Interviewer: The target is a BrnT family toxin: MNDYEWDESKRLSNVAKHRIDFAAVNEFEWETAHAEESDRYGEIRYAATGYIGSRLHRVIYTIRGDRKRIISIRKASPREMREYAQA

The starting nanobody, numbered sequentially along its chain, is: QVQLVESGGGLVQAGGSLRLSCAASGSISSIFLMGWYRQAPGKQRELVAVIASSGSTGYADSVEGRSTISSDNAKNTVYLQLSSLKPEDTAVYYCNAFKYSGYYVEDEYEYWGQGTQVTVSS

Structure prediction before any mutation:
């Protein structure tokens, strides 16, 4: 499913924090991404490391029906890049 | 070029309020997002609030409910109203602006003010 949603306030905050617009997720390569889940006070969130273009990114999201609800997008950290390369 | 000038900082007692102003000048027609960041001594700069040219706003969790960002487009000025101030809010507050640049904001499309000190006494 290629449908995404997000809060507009979160999108603006993400630009302010990370210099990345959520719309970039449309170029995220899910097929080669490595995802993990976490429980945050009863909420299941997913963290995927994968490519947008030639650069690894970290996407945090939840699942709402058939859509991914985007919470944040940033460039991957050096640790996350190493973990990706080793998997 | 864009110039950003902050004002309104100062010393305030805990529980008090303060309004920060940021006046923008220069090539401002393509600014899509303005905001406020703060940096306390020994800490990383952190987002406080943002406002888009559309009027949409965003807030950091640490200040949600205690701050309001607004704009006066006729004056090209953005305001940050801080209320219920705590000593932890003590920091240099910086105004910032982004011009439109696609999926990513590149360095040449972001602009910063010089900062205004806010000090909250207990």
């Amino acid at each position: 499913m290629n449908d995404y949603e997000w809060d507009e306030s979160k999108r603006l905050s993400n630009v302010a924090k990370h210099r990345i617009d959520f719309a970039a997720v449309n170029e995220f390569e899910w097929e080669t991404a490595h995802a993990e889940e976490s429980d945050r006070y009863g909420e299941i969130r997913y963290a995927a490391t994968g490519y947008i273009g030639s650069r690894l990114h970290r996407v945090i999201y939840t699942i709402r029906g058939d859509r991914k609800r985007i919470i944040s997008i940033r460039k991957a950290s050096p640790r996350e890049m190493r973990e990706y390369a080793q998997a | 070029q864009v110039q950003l000038v902050e004002s309104g900082g100062g010393l305030v007692q805990a529980g008090g309020s303060l309004r920060l102003s940021c006046a923008a000048s220069g090539s401002i027609s393509s600014i899509f997002l303005m905001g406020w960041y703060r940096q306390a001594p020994g800490k990383q700069r952190e987002l406080v609030a943002v406002i888009a040219s559309s009027g949409s706003t965003g807030y950091a969790d640490s200040v949600e409910g205690r701050s309001t960002i607004s704009s006066d487009n006729a004056k090209n000025t953005v305001y940050l109203q801080l209320s219920s101030l705590k000593p932890e809010d003590t920091a240099v507050y910086y105004c910032n602006a982004f011009k439109y640049s696609g999926y990513y904001v590149e360095d040449e499309y972001e602009y910063w003010g010089q900062g205004t000190q806010v000090t909250v006494s207990s």

Designer: Every structure and effect described here is computed, not measured.

Interviewer: What do the binder substitutions S56L and E110W do?

Designer: S56 in CDR2 grazes target E8 and L12, while E110 in CDR3 forms a salt bridge with target R19. The pair is predicted to weaken binding greatly. No reliable pose emerges, so the lost charge pairing is only a suspected cause.

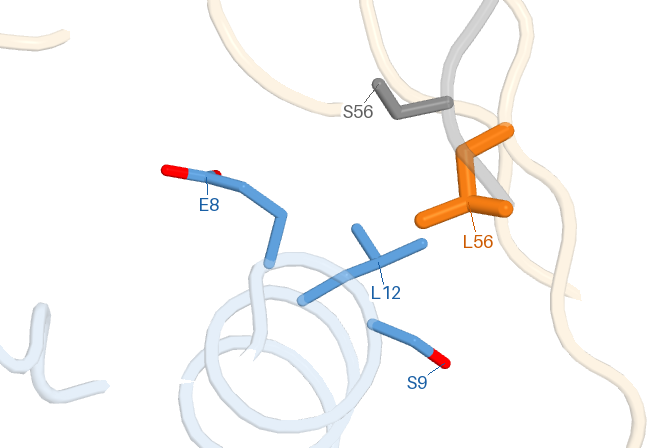
S56L is shown near target E8, S9 and L12, with the old side chain gray, the new one orange and target residues blue. The close-ups each come from a single predicted structure, whose polar contacts are dashed; the text goes by what most predictions agree on, which may be fewer bonds.

Interviewer: What about S53G on the starting design?

Designer: S53 in CDR2 has no consistent target contact, and predicted binding is essentially unchanged. Glycine makes none either, so the start remains the working design.

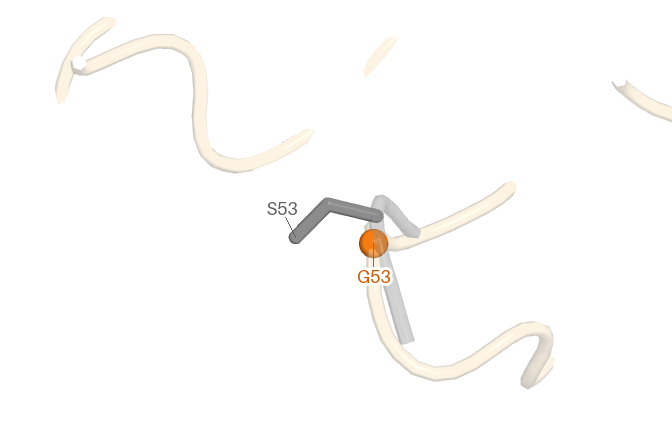
S53G is shown, with no target residue close enough to draw.

Interviewer: And M34V?

Designer: M34 in CDR1 also lacks a stable contact. This substitution is predicted to strengthen binding and joins the working design. Valine doesn't engage the target itself, but binder Y37 and N96 gain hydrogen bonds to target R19, and binder V50 meets target A16, while binder F32 and L33 lose packing. The smaller, branched residue may reposition its neighbours.

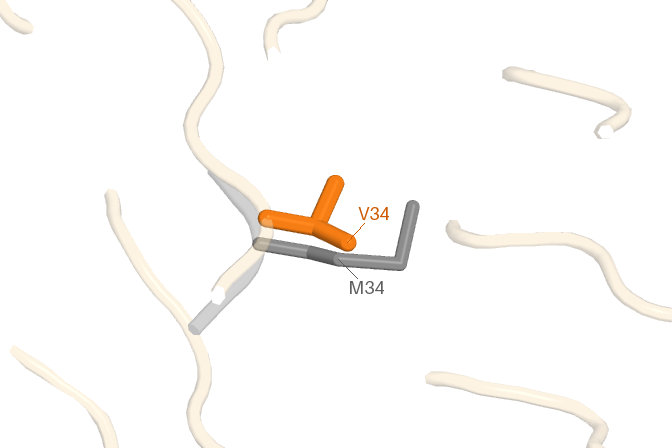
M34V is shown, with no target residue within drawing range.

Interviewer: How do Y100L and V105I fare together?

Designer: Both are in CDR3. Y100 rests against target V15 and D21, while V105 contacts target R19 and hydrogen-bonds with it backbone to backbone. Binding is predicted to weaken sharply. L100 has no steady contact, and I105 keeps its contacts and adds target V15, but binder Y37 loses its bond to R19. The bulkier isoleucine might displace the loop, though neither substitution is isolated.

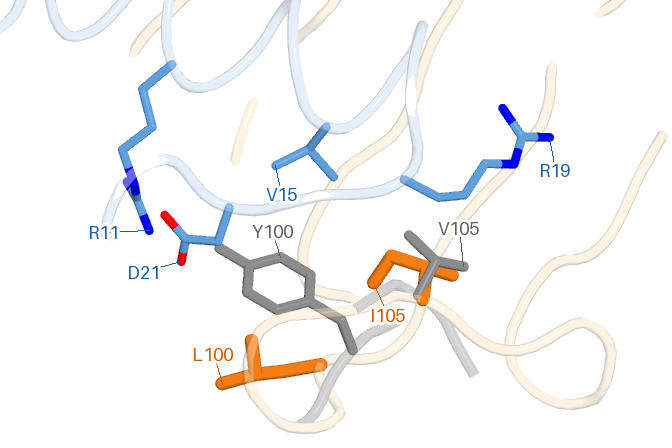
V105I and Y100L are shown with target R11, V15, R19 and D21.

Interviewer: What happens with Y103I and E110S?

Designer: Y103 in CDR3 lies against target A23, A24 and E27, hydrogen-bonding to E27 and the backbone of D21. E110 pairs with target R19. This candidate is predicted to weaken binding. Isoleucine keeps the backbone bond but packs only against A24, and serine hydrogen-bonds to R19. Binder D107 takes over the salt bridge, so the lost ring may be part of the cost.

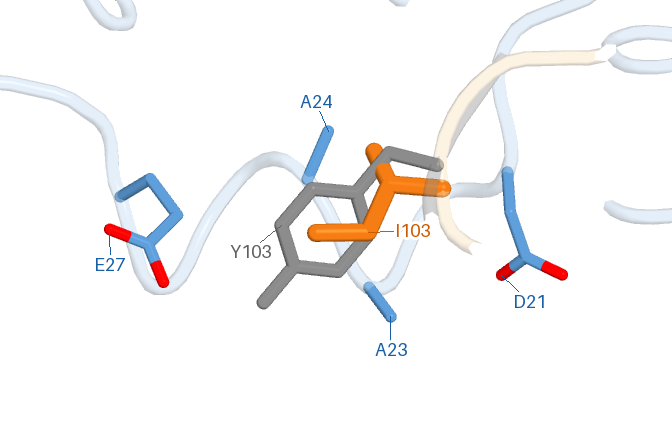
Y103I is shown with target D21, A23, A24 and E27.

Interviewer: And T57I with Y100W?

Designer: T57 in CDR2 brushes target S9 and L12, and Y100 sits on target V15 and D21. Together they are predicted to weaken binding. Both new residues keep those contacts, and tryptophan adds a hydrogen bond to D21, so the contacts don't explain the decline.

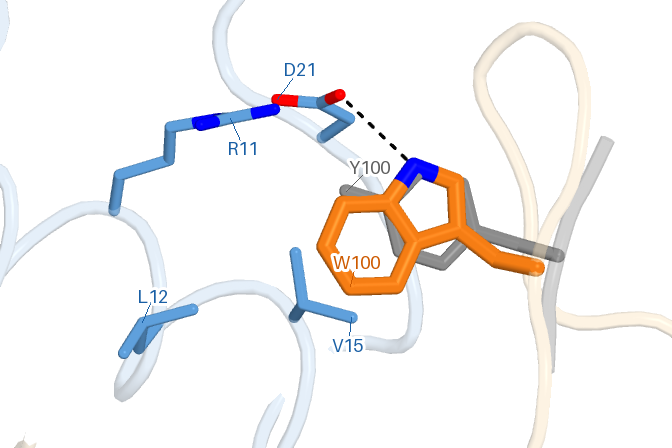
Y100W is shown with target R11, L12, V15 and D21.

Interviewer: What about V50S with Y100F?

Designer: V50 in CDR2 touches target L12 and A16, while Y100 meets target V15 and D21. Predicted binding weakens greatly. Phenylalanine preserves the tyrosine's packing, but serine only skims L12, and binder N96 loses its bond to target R19. A small polar residue probably suits that hydrophobic patch poorly, although the pair cannot be separated.

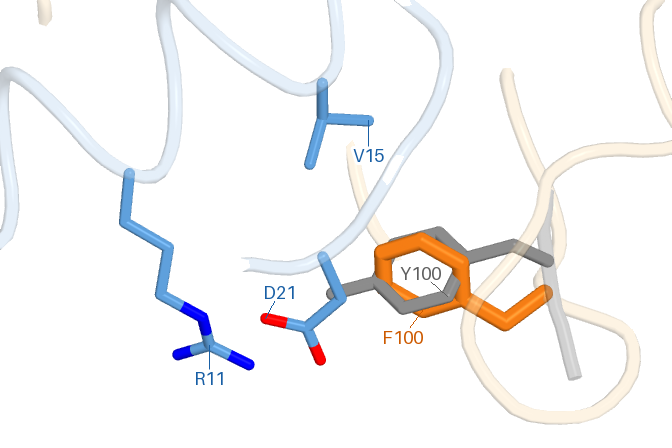
Y100F is shown with target R11, V15 and D21.

Interviewer: What does Y103S do alone?

Designer: It removes the ring covering target A23, A24 and E27, and is predicted to weaken binding. Serine holds no lasting contact, not even the backbone bond to target D21. That suggests a large side chain helps seat this stretch of CDR3.

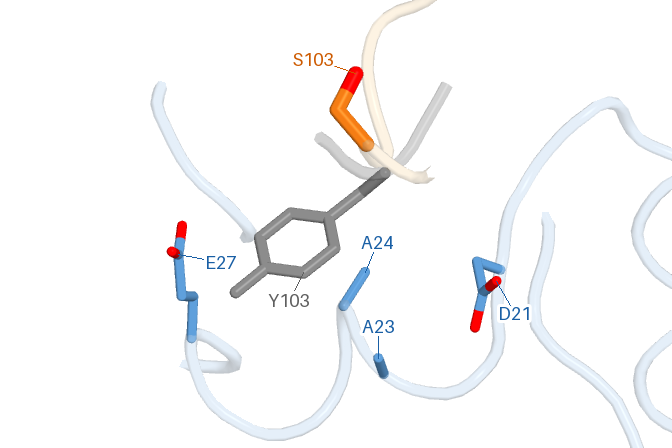
Y103S is shown with target D21, A23, A24 and E27.

Interviewer: How about F98Y and Y100Q?

Designer: F98 in CDR3 presses against target V15 and A16, and Y100 against V15 and D21. The combination is predicted to weaken binding substantially. Y98 keeps A16 and Q100 hydrogen-bonds to D21, but neither holds V15. Binder Y37 and V50 also lose their packing against A16. Added polarity may be unwelcome beside this nonpolar helix face.

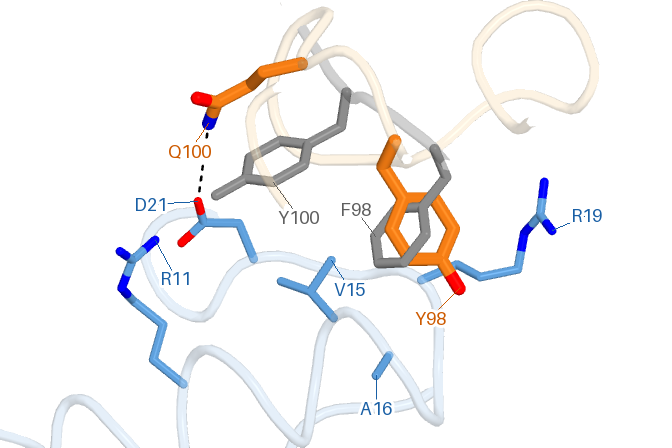
F98Y and Y100Q are shown with target R11, V15, A16, R19 and D21.

Interviewer: And S56K?

Designer: S56 only skirts target E8 and L12. Predicted binding stays about level, so the working design keeps serine. Lysine touches both just as lightly and forms no salt bridge with E8, perhaps because it stays mostly in solvent.

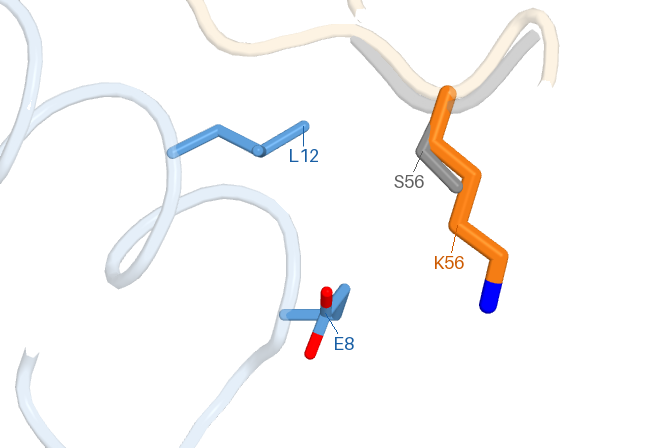
S56K is shown with target E8 and L12.

Interviewer: What comes of G58I?

Designer: G58 in CDR2 makes faint contact with target S9 and L12. Isoleucine is predicted to weaken binding severely. It packs against both, but binder Y37, L47 and V50 lose packing with target A16, S13 and L12, respectively. Its bulk probably wedges the helix away from them.

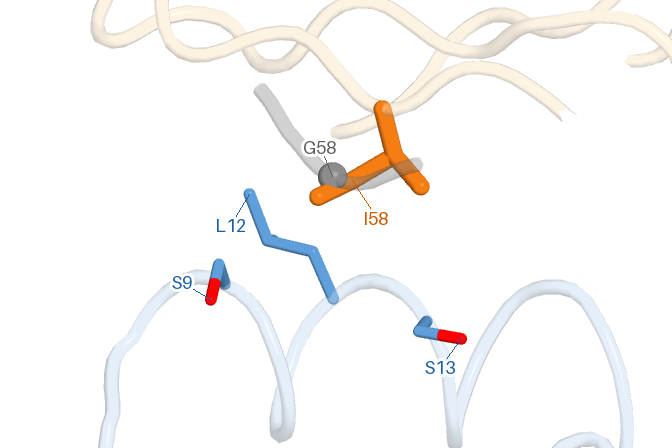
G58I is shown with target S9, L12 and S13.

Interviewer: And L33V?

Designer: L33 in CDR1 lightly touches target L12 and V15. Shortening it is predicted to weaken binding. Valine makes no consistent contact, which suggests that leucine's extra reach matters.

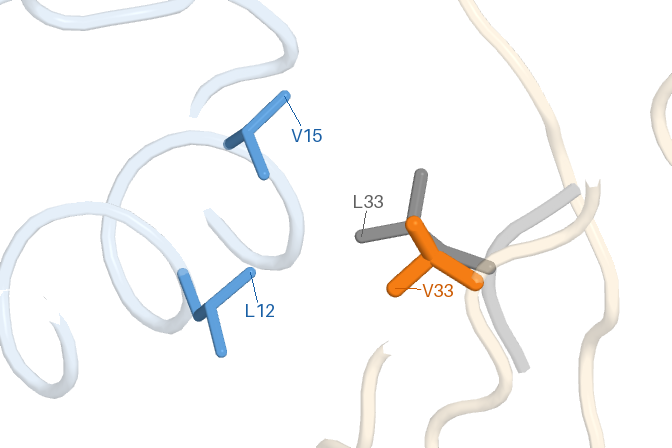
L33V is shown with target L12 and V15.

Interviewer: What about A52P with F98N?

Designer: A52 in CDR2 sits against target L12, and F98 against target V15 and A16. This candidate is predicted to weaken binding greatly. Proline loses L12, asparagine merely grazes target R19, and the pose shifts, with binder Y37 releasing A16 and R19. A backbone distorted by proline, the loss of the hydrophobic ring, or both could be responsible.

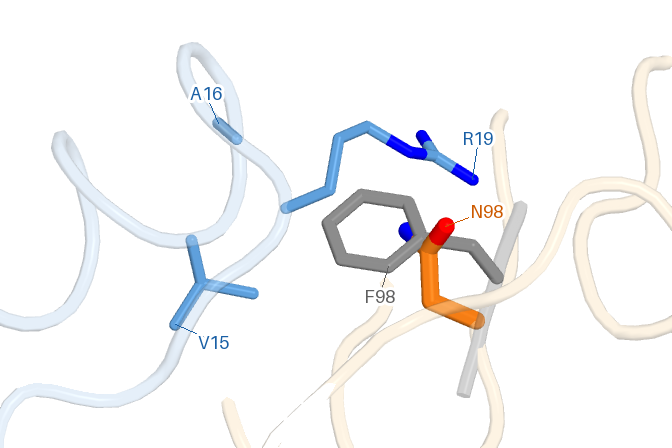
F98N is shown with target V15, A16 and R19.

Interviewer: How does Y100L fare with E110D?

Designer: In the working design, which still carries only M34V, Y100 touches target V15 and D21, and E110 pairs with target R19. Binding is predicted to strengthen, and both substitutions are kept. Leucine retains the packing and aspartate the salt bridge, so the contacts don't reveal why. Y100L also appeared in the much poorer candidate with V105I, so the accompanying substitution seems to matter.

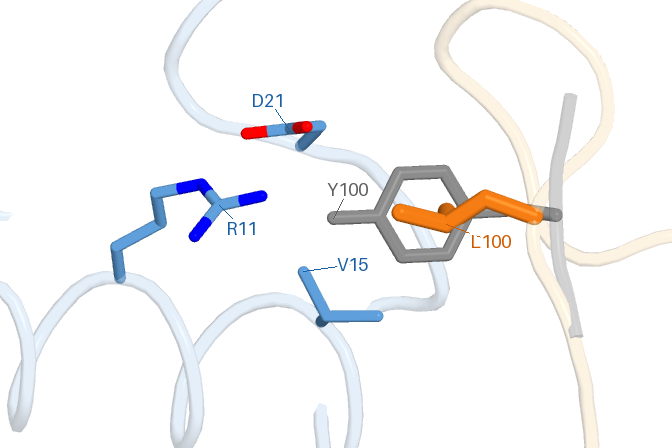
Y100L is shown with target R11, V15 and D21.

Interviewer: And T57S?

Designer: T57 sits at the fringe of target S9 and L12. There is no appreciable change in predicted binding, and threonine stays. Serine touches both just as faintly, and although binder Y104 loses contact with target K75, the methyl group appears to contribute little.

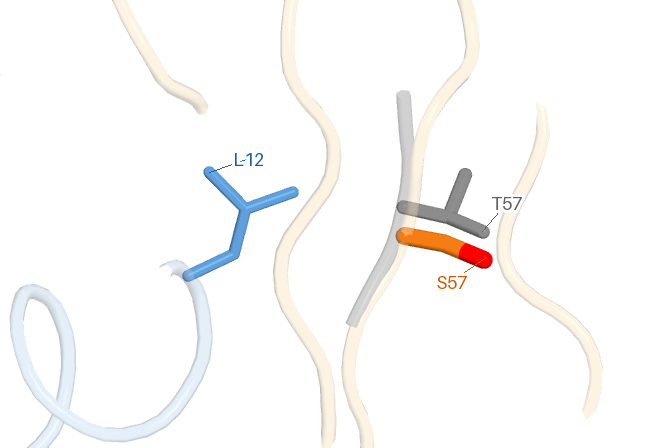
T57S is shown with target L12.

Interviewer: What do F98M and S101V do?

Designer: F98 lies on target V15 and A16, while S101, also in CDR3, has no regular contact. The pair is predicted to strengthen binding and is carried forward. Methionine packs against target A16 and R19, and valine finds no steady partner. Binder F32 gains target L12 and V15, and binder L33 gains L12, though some contacts go, including binder L100's with V15. Flexible, nonpolar methionine may let the helix settle toward CDR1, but V101 could also shape the loop.

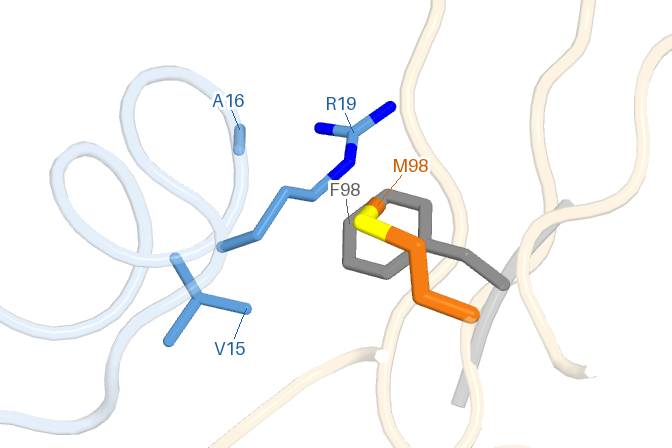
F98M is shown with target V15, A16 and R19.

Interviewer: Which design is best overall?

Designer: The one carrying M34V, F98M, Y100L, S101V and E110D. It has a confidently modelled interface and is predicted to bind far more strongly than the start: QVQLVESGGGLVQAGGSLRLSCAASGSISSIFLVGWYRQAPGKQRELVAVIASSGSTGYADSVEGRSTISSDNAKNTVYLQLSSLKPEDTAVYYCNAMKLVGYYVEDEYDYWGQGTQVTVSS

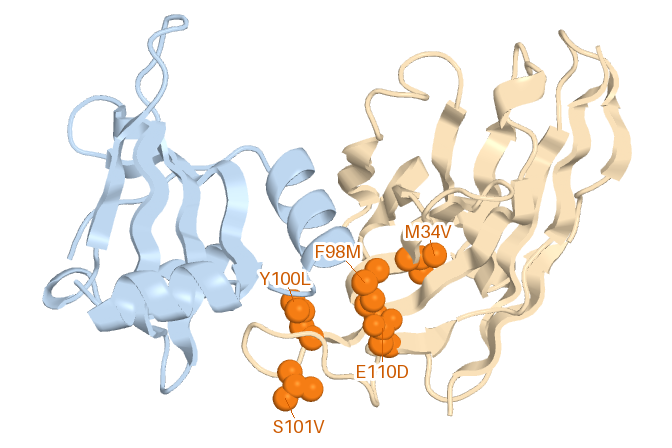
The final complex is shown with the target pale blue, the binder pale orange and side chains that differ from the start as orange spheres.

Interviewer: So what does this target want from a binder?

Designer: The predictions favor nonpolar cover for the target helix around L12, V15 and A16, supplied by binder F32, L33, V50, A52 and M98, along with framework residues Y37 and L47. Y37 also hydrogen-bonds to the A16 backbone.

They also favor polar partners around target R19: hydrogen bonds from binder Y37 and N96, a backbone bond from V105 and an acidic side chain at 110. Further along, binder Y103 bonds to the backbone of target D21 and lays its ring over A23, A24 and E27. Binder L100 rests against D21, and Y104 meets target I20 and H57. Valine is favored at binder position 34 despite making no direct contact.

In the binder, the predictions argue against bulk at 58 and smaller side chains at 33 or 103. With less certainty, because these came in pairs, they disfavor polar residues at 50 or 98, proline at 52, isoleucine at 105 and losing the charge at 110.